# Designing a Helical Minibinder Against a Spirochaetota Response Regulator

A phenylalanine carried on a loop marked one end of the binding site on the target, a response regulator from Spirochaetota. Beside it lay a helical surface of aliphatic and aromatic side chains, bordered by charged residues. The structures and binding effects described here may be plausible, but all were computed rather than measured.

Target sequence: MSHHFTILLVEDDDAVRLSLRDFLKHKGYTVLVASEGVGAIRQLLDHPVDLIITDYRMEIFGGDYWIRFLEKFLPSMAVLVTSGFLQPEFPVSYPVIYKPFDYHEIVQKIEEIRRKKEDRHDGRLP

Starting minibinder sequence: SPNMSPAEQEREQLRKDIATLKELIKLDNRLLARMIAASGGKETQAIKDARANIAESKRILKEKQEALQ

A model of the two together, with the target as the first chain:
Amino acid sequence: MSHHFTILLVEDDDAVRLSLRDFLKHKGYTVLVASEGVGAIRQLLDHPVDLIITDYRMEIFGGDYWIRFLEKFLPSMAVLVTSGFLQPEFPVSYPVIYKPFDYHEIVQKIEEIRRKKEDRHDGRLP
Amino acid sequence: SPNMSPAEQEREQLRKDIATLKELIKLDNRLLARMIAASGGKETQAIKDARANIAESKRILKEKQEALQ
């Protein structure tokens, strides 16, 4: 009801992508989907997006293109990364949720990110 | 396909990578143009970083094209 909040979900597994999309839509978010980085960038060109939820390893050209793109082209974009493995050298500064996760954990993290954006935007909080 | 040799699989992956990189560079240039318009033409650090990312993608594309030869 109060969710005029658009999420771009980038996930290459069809079953996971559709299931999570449907769950988040049911929670009141607007959800755009992409299965890989080209589709994700097309969605970003066509729609305003408030949060990107993306798998850490989108397999393009050795694996780091997508994260590099987010950091360089969209430095102010809110991003939530999902990852199946703990990595000793995890190079991202974005929040991470590790698989396996339940979908309510993702919603809790989305709302935390949303609140931080609202607080920072106003600039009047003590 | 199941009968493709490792060398044939490598060449097919190169062709896919080249096609994907060409499309990504096109999309990245469109985003860069929007960033430049939003900045009023000023060369911000974000614009510099985006240009550098596109240049790196073009370098990788050239490498993959040469590898396909």

The 69-residue binder met the site with two helices. On the first, Asp17, Thr20, Leu21 and Leu24 gathered around the target's loop residue Phe61, while Leu27, Arg30, Leu31 and Arg34 lay against its Leu45. On the second, Ala50, Asn53 and Ile54 covered target Phe73. Each trial made one or more replacements in the template, meaning the best design so far, and was judged against it.

## Around the target's Phe61 and Phe73

Applied to the starting binder, Asp17→Met + Leu21→Ile + Asp49→Tyr was predicted to be highly detrimental to binding. Binder Asp17 and Leu21 had rested on target Phe61, and Asp49 on target Lys72, but the variant could not be placed reliably. Removing a carboxylate near the lysine or reshaping the surface beside Phe61 could each have contributed, and the trial did not separate them.

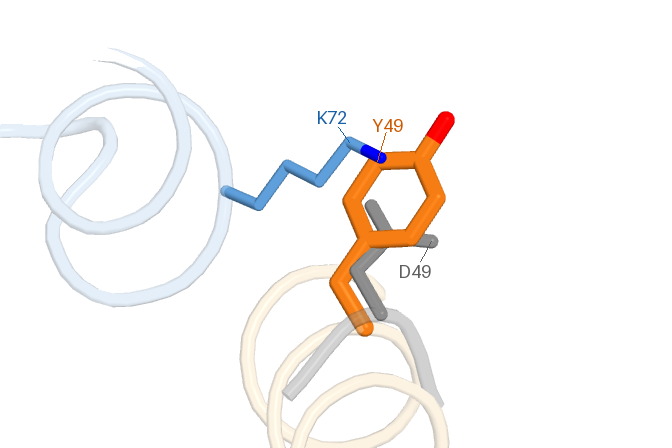
Asp49→Tyr beside target Lys72, with the old side chain in gray, the new one in orange and the target in blue. These views use one predicted model apiece and draw its polar contacts as dashes; the text counts only contacts that most of the models share.

Swapped into the template, Thr20→Ile severely impaired modelled binding. The threonine had touched target Phe61, and no dependable arrangement of the complex emerged with isoleucine. A more hydrophobic side chain would ordinarily suit an aromatic neighbour, so the contacts did not explain this result.

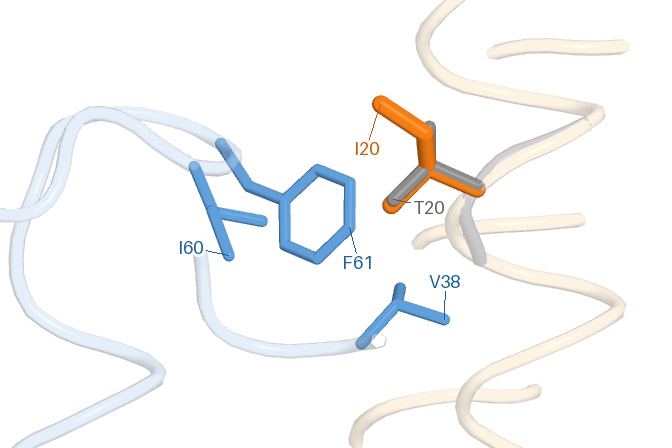
Thr20→Ile, overlaid on the template's pose, near target Val38, Ile60 and Phe61.

For the binder carrying Ile54→Leu, the predicted association was strongly disfavored relative to the template. Ile54 had lain against target Phe73, whereas the variant's position on the target was uncertain. Because these residues are isomers, the loss suggested a sensitivity to side-chain branching, either against the ring or within the binder's own fold.

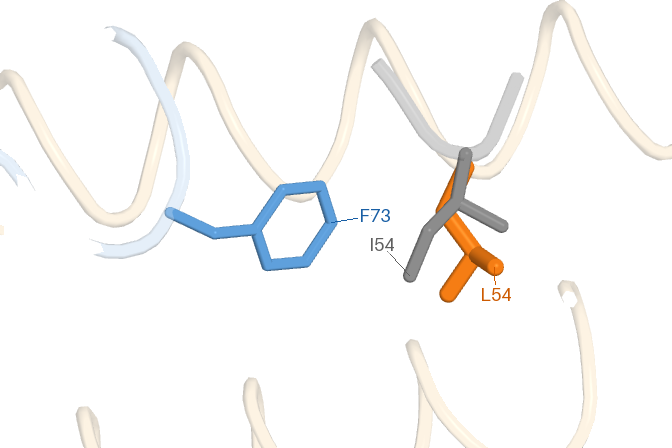
Ile54→Leu beside target Phe73.

## The central hydrophobic surface

With Leu24→Glu + Ala46→Asp, the complex was expected to form far less readily. Binder Leu24 had sat among target Val38, Phe61 and Tyr65, while Ala46 only grazed target Lys72. The variant had no well-defined binding mode. Burying a carboxylate among nonpolar groups is costly, which made Glu24 the likelier cause, although it was not tested alone.

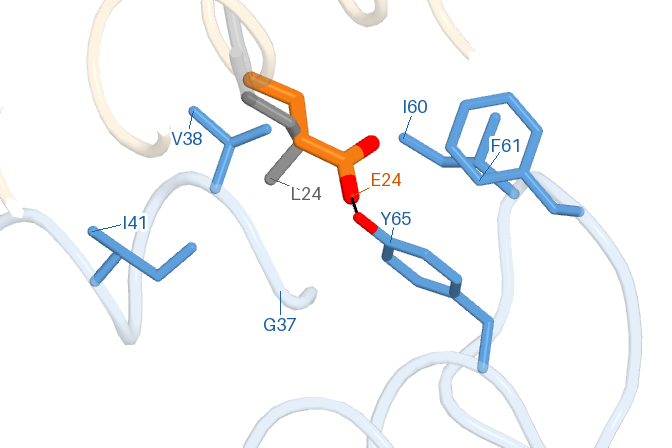
Leu24→Glu among target Val38, Ile41, Phe61 and Tyr65.

The Glu23→Asp + Leu27→Phe + Ile60→Leu change badly hurt predicted binding. Glu23 had formed a salt bridge with target Arg42, Leu27 had nestled against target Ile41, Arg42 and Leu45, and the binder's Ile60 had scarcely reached target Arg68. The shorter acid might have strained the salt bridge, or the ring might have crowded its neighbours, but the modelled complex was too uncertain to decide.

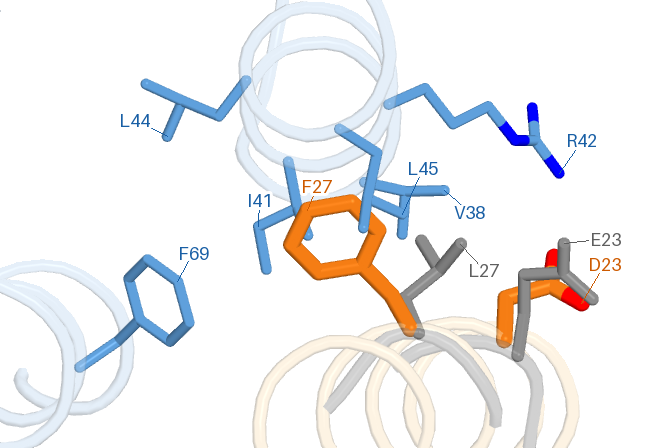
Leu27→Phe + Glu23→Asp, overlaid on the template's pose, near target Ile41, Arg42 and Leu45.

Applied to the same template, Leu24→Val + Asp49→Phe + Ala50→Leu was predicted to be very damaging to binding. The original residues had contacted the target at Val38, Phe61 and Tyr65 (Leu24), at Lys72 (Asp49) and at Phe73 (Ala50). No trustworthy contacts could be assigned afterwards. With one side chain shortened and two enlarged across both helices, the loss could not be traced to a single replacement.

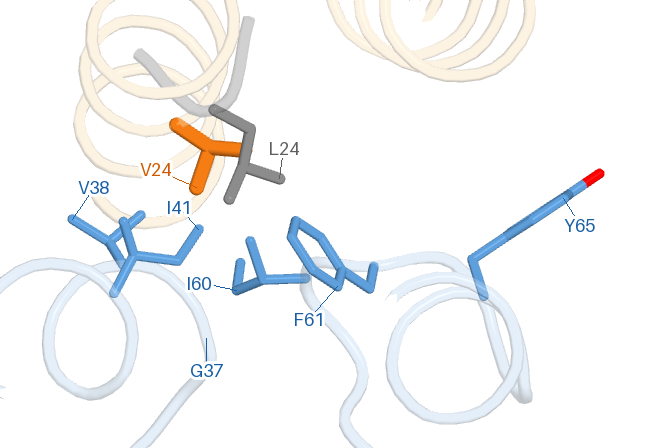
Leu24→Val facing target Val38, Phe61 and Tyr65.

Introducing Leu24→Val + Asn53→Trp + Glu56→Leu greatly impaired computed binding. Besides shortening Leu24 again, it removed the asparagine that had hydrogen-bonded to target Arg68 and touched Phe73. Binder Glu56 had only brushed that arginine. The variant found no convincing placement, possibly through lost reach at position 24 or the bulk of an indole at position 53.

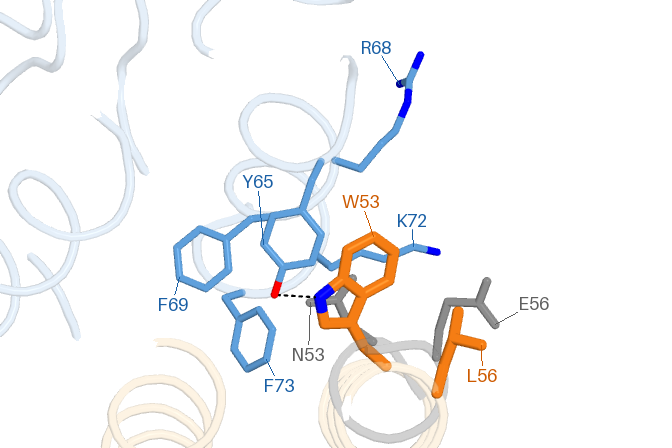
Asn53→Trp + Glu56→Leu near target Arg68, Lys72 and Phe73.

For the binder carrying Asp28→Leu, the predicted association was strongly favored, and this design became the template. Asp28 had hydrogen-bonded to target Tyr65 while lying against Phe69 and Phe73, and leucine kept only the Phe69 contact. The likely benefit was that a charge no longer had to shed water beside aromatic rings, a cost the hydrogen bond may not have repaid.

The surrounding interface also adjusted. Binder Arg30 gained a salt bridge with target Asp46, and binder Glu23 and Asp49 reached target Val38 and Phe73, respectively. Meanwhile, Leu24 drew away from target Phe61 and Tyr65, and Leu31 from target Phe73.

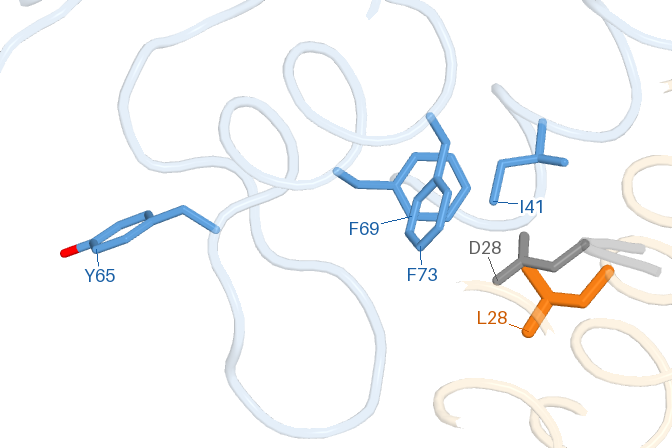
Asp28→Leu among target Ile41, Tyr65, Phe69 and Phe73.

When the new template underwent Leu27→Tyr, its complex was expected to form much less readily. Leu27 had fitted between target Val38, Ile41, Arg42 and Leu45, and the tyrosine variant could not be positioned with confidence. This single replacement suggested that the space was poorly shaped for a rigid ring, consistent with the earlier trial containing Phe27.

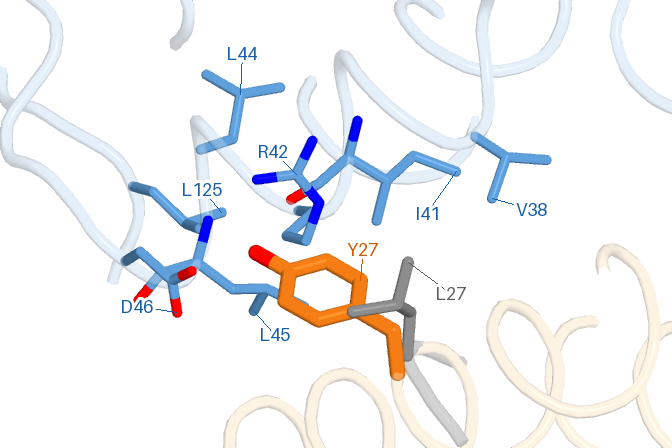
Leu27→Tyr, overlaid on the template's pose, among target Val38, Ile41, Arg42 and Leu45.

The Leu24→Val change, now made alone, sharply hurt predicted binding. In this template Leu24 touched target Val38 and Ile60, while the valine variant lacked a reliable binding mode. Valine is shorter and less favorable in a helix, so either reach or helical stability may have suffered. The same replacement could have contributed to both earlier losses that included it.

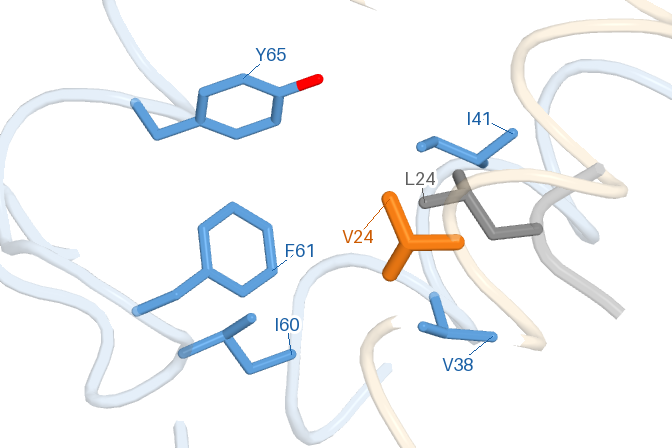
Leu24→Val near target Val38, Ile60 and Phe61.

Applied together, Asp17→Tyr + Leu27→Trp were predicted to be strongly detrimental to binding. Asp17 had bordered target Phe61, and Leu27 had occupied the hollow between target Val38 and Leu45. The new contacts could not be established. Although Tyr17 might have shared responsibility, every aromatic residue tried at position 27 had accompanied a large loss.

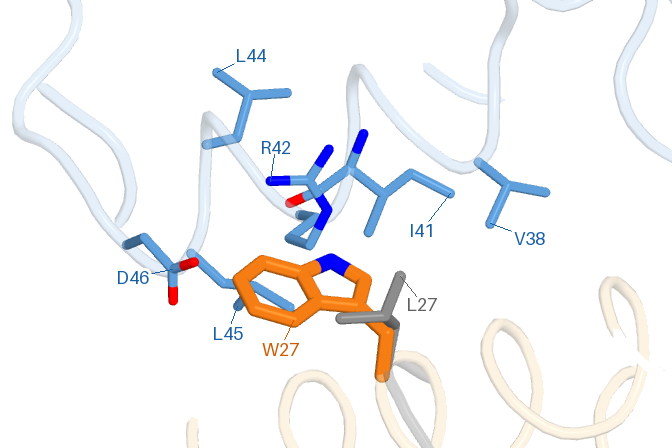
Leu27→Trp, overlaid on the template's pose, among target Val38, Ile41, Arg42 and Leu45.

## The edge at target Leu45 and Asp46

Swapped into the template, Thr20→Ile + Arg30→Lys + Leu31→Phe impaired modelled binding. Ile20 met target Phe61, and Phe31 lay against target Ile41, Leu44, Leu45, Phe69, Phe73 and Leu74, where both predecessors had made only glancing contact. Lys30 still touched target Leu45 but lost the arginine's hydrogen bond to that residue's backbone and its salt bridge with Asp46. Those polar losses may have outweighed the added packing, or the ring may have been too bulky.

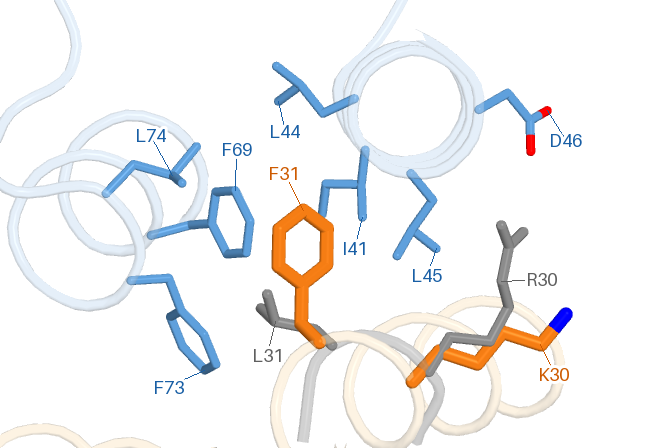
Leu31→Phe + Arg30→Lys near target Leu45, Asp46, Phe69 and Phe73.

For the binder carrying Arg30→Trp + Arg34→Leu + Asn53→Leu, the computed association was heavily disfavored. Both arginines had hydrogen-bonded to the backbone of target Leu45, and Arg30 had also paired with target Asp46, whereas Asn53 hardly met target Phe73. The variant had no settled position. Its side chains could not reproduce that polar network, a plausible though unisolated cause of the loss.

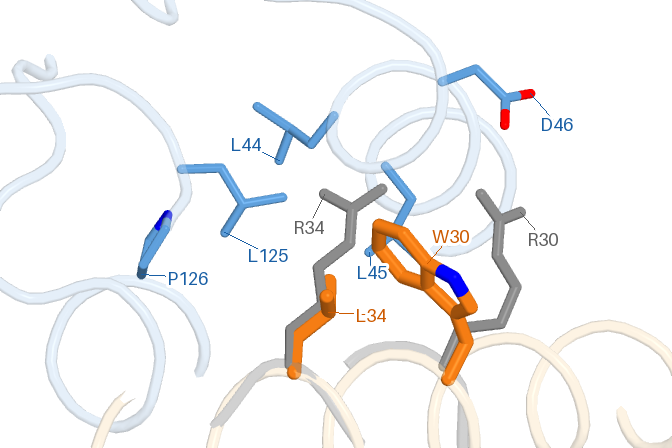
Arg30→Trp + Arg34→Leu, overlaid on the template's pose, near target Leu44, Leu45 and Asp46.

## The aromatic flanks and target Lys72

With Leu21→Ala + Ala50→Leu, the complex was predicted to form more readily, and both replacements were carried forward. Ala21 retained contact with target Phe61, as Leu50 did with target Phe73. The binder's Leu24 and Ile60 also gained contact with Phe61, while its Asp17 lost it. A smaller residue at position 21 may have let that ring settle differently, and leucine may have covered Phe73 better, but neither effect was isolated. Ala50→Leu had earlier belonged to a much poorer combination, showing how little a grouped result can say about one member.

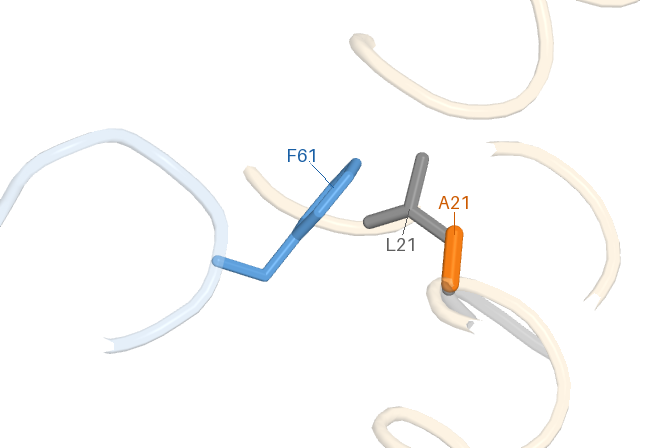
Leu21→Ala beside target Phe61.

The Leu31→Val + Asp49→Glu + Asn53→Asp change helped predicted binding and entered the template. Val31 touched target Leu45 as well as Phe69. Glu49 stayed against target Phe73 but gave up the salt bridge with Lys72, which passed to binder Asp53. Where asparagine had made only marginal contacts, this aspartate also hydrogen-bonded to target Tyr65 and lay against Tyr65 and Phe73. Binder Leu28 reached the tyrosine too. A neighbouring positive charge may have made an acid more suitable here than at position 28, although the gain belonged to the replacements jointly.

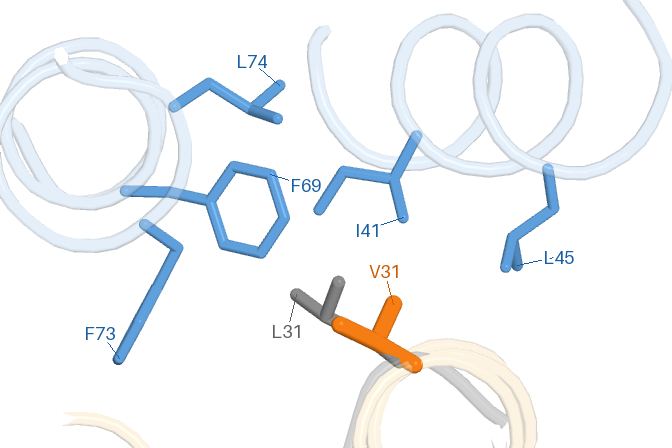
Leu31→Val among target Leu45, Phe69 and Phe73.

## Along the binder's first helix

Applied to this template, Leu24→Phe was predicted to be detrimental to binding. Phenylalanine kept the leucine's contacts with target Val38, Phe61 and Tyr65 and added Ile41 and Ile60. However, binder Leu28 parted from target Tyr65, and binder Asp53 from target Phe73. The larger side chain seemed to gain its contacts at the expense of the fit nearby.

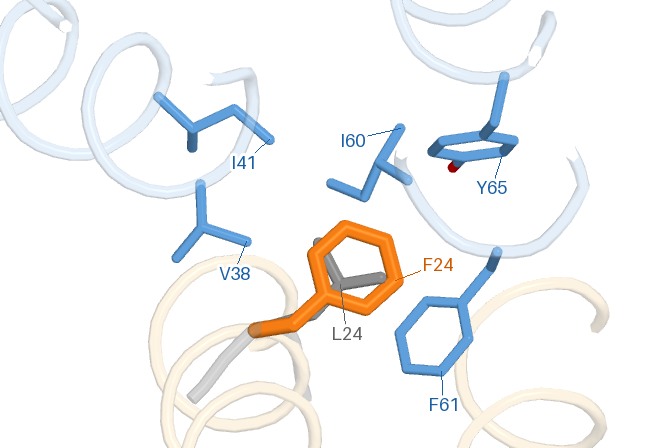
Leu24→Phe among target Val38, Ile41, Ile60, Phe61 and Tyr65.

Swapped into the same template, Leu24→Met impaired computed binding. Methionine reached the same target residues as phenylalanine, and binder Ser57 gained contact with target Phe61. Yet binder Ala21, Glu23 and Leu28 lost their respective contacts with target Phe61, Val38 and Tyr65. Since shorter, bulkier and more flexible residues had all fared worse, position 24 appeared to depend on leucine's particular shape.

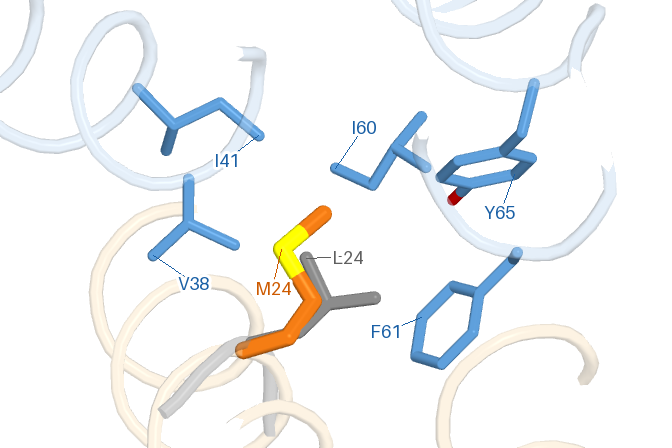
Leu24→Met among target Val38, Ile41, Ile60, Phe61 and Tyr65.

For the binder carrying Arg34→Leu, the predicted association was disfavored relative to the template. Arginine had lain along target Leu45 and hydrogen-bonded to its backbone. Leucine merely skimmed that residue, and binder Val31 lost contact with target Phe69. This edge probably called for both the length and the hydrogen-bonding tip of arginine.

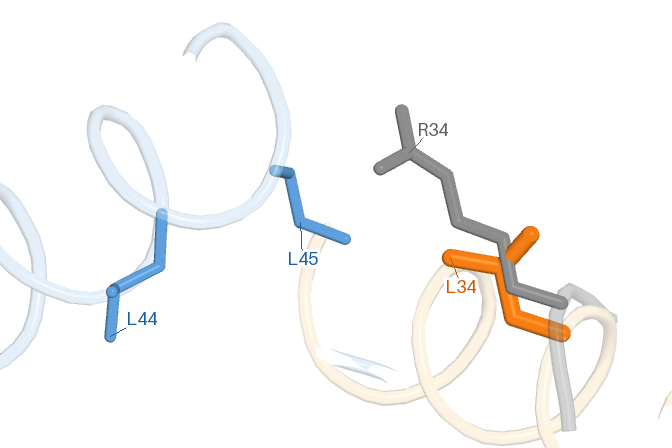
Arg34→Leu beside target Leu44 and Leu45.

After Ala21→Leu + Val31→Phe + Asp53→Val, the complex was expected to form less readily, and the template was kept. Leu21 still met target Phe61, and Phe31 added contacts with target Phe73 and Leu74. Val53 touched only target Phe73, forfeiting the hydrogen bond to Tyr65 and the salt bridge with Lys72, while binder Leu28 also left the tyrosine. As in the earlier trial with Phe31, broader packing coincided with lost polar bonds, so the cause remained ambiguous.

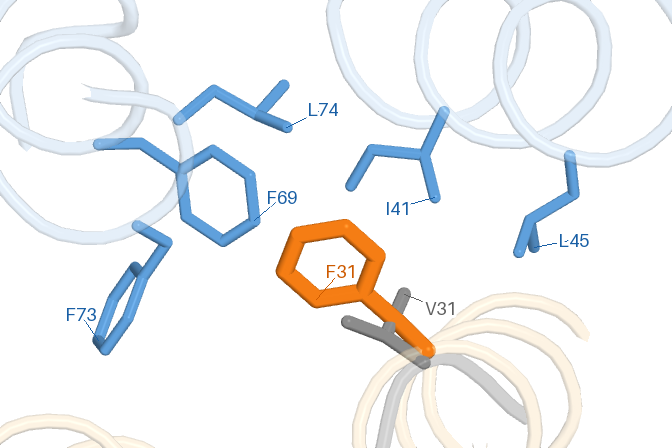
Val31→Phe among target Leu45, Phe69, Phe73 and Leu74.

## The interface as a whole

The best design carried Leu21→Ala + Asp28→Leu + Leu31→Val + Asp49→Glu + Ala50→Leu + Asn53→Asp. Its predicted binding was far better than that of the starting binder, and its interface was modelled with confidence.

Final sequence: SPNMSPAEQEREQLRKDIATAKELIKLLNRVLARMIAASGGKETQAIKELRADIAESKRILKEKQEALQ

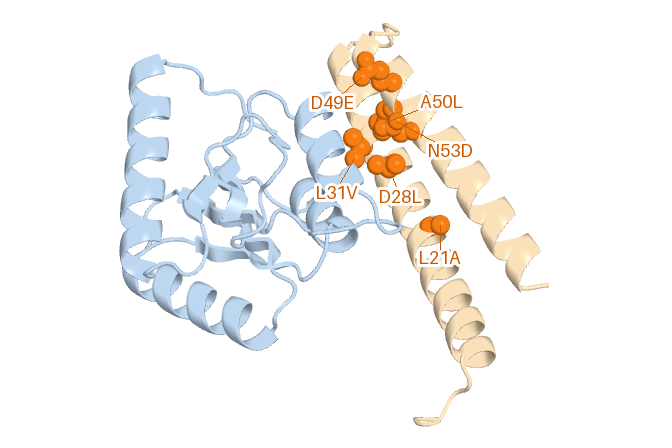
The final complex, with the target in pale blue, the binder in pale orange and side chains that differ from the start as orange spheres.

The predictions favored an aliphatic centre on the binder's first helix, with leucines at positions 24, 27 and 28 covering the target from Phe61 and Val38 across to Leu45 and Phe69. Leucine in place of aspartate at position 28 was the only gain attributable to one replacement. Around this centre, they favored polar residues with definite partners: Glu23 with target Arg42, Arg30 with target Asp46, Arg34 with the backbone of target Leu45, and Asp53 with target Tyr65 and Lys72. Of these, only Arg34 was tested alone. Small nonpolar residues at binder positions 21 and 31, and Glu49 and Leu50 against target Phe73, were supported only in combination.

The changes to avoid, by the same predictions, were aromatic residues at binder position 27, departures from leucine at position 24, and hydrophobic replacements that removed polar bonds at the rim. Thr20 and Ile54 were also best retained, since even modest changes there were costly in the starting binder. Across the site, side chains of matching shape and polarity were favored over those that simply touched more of the target.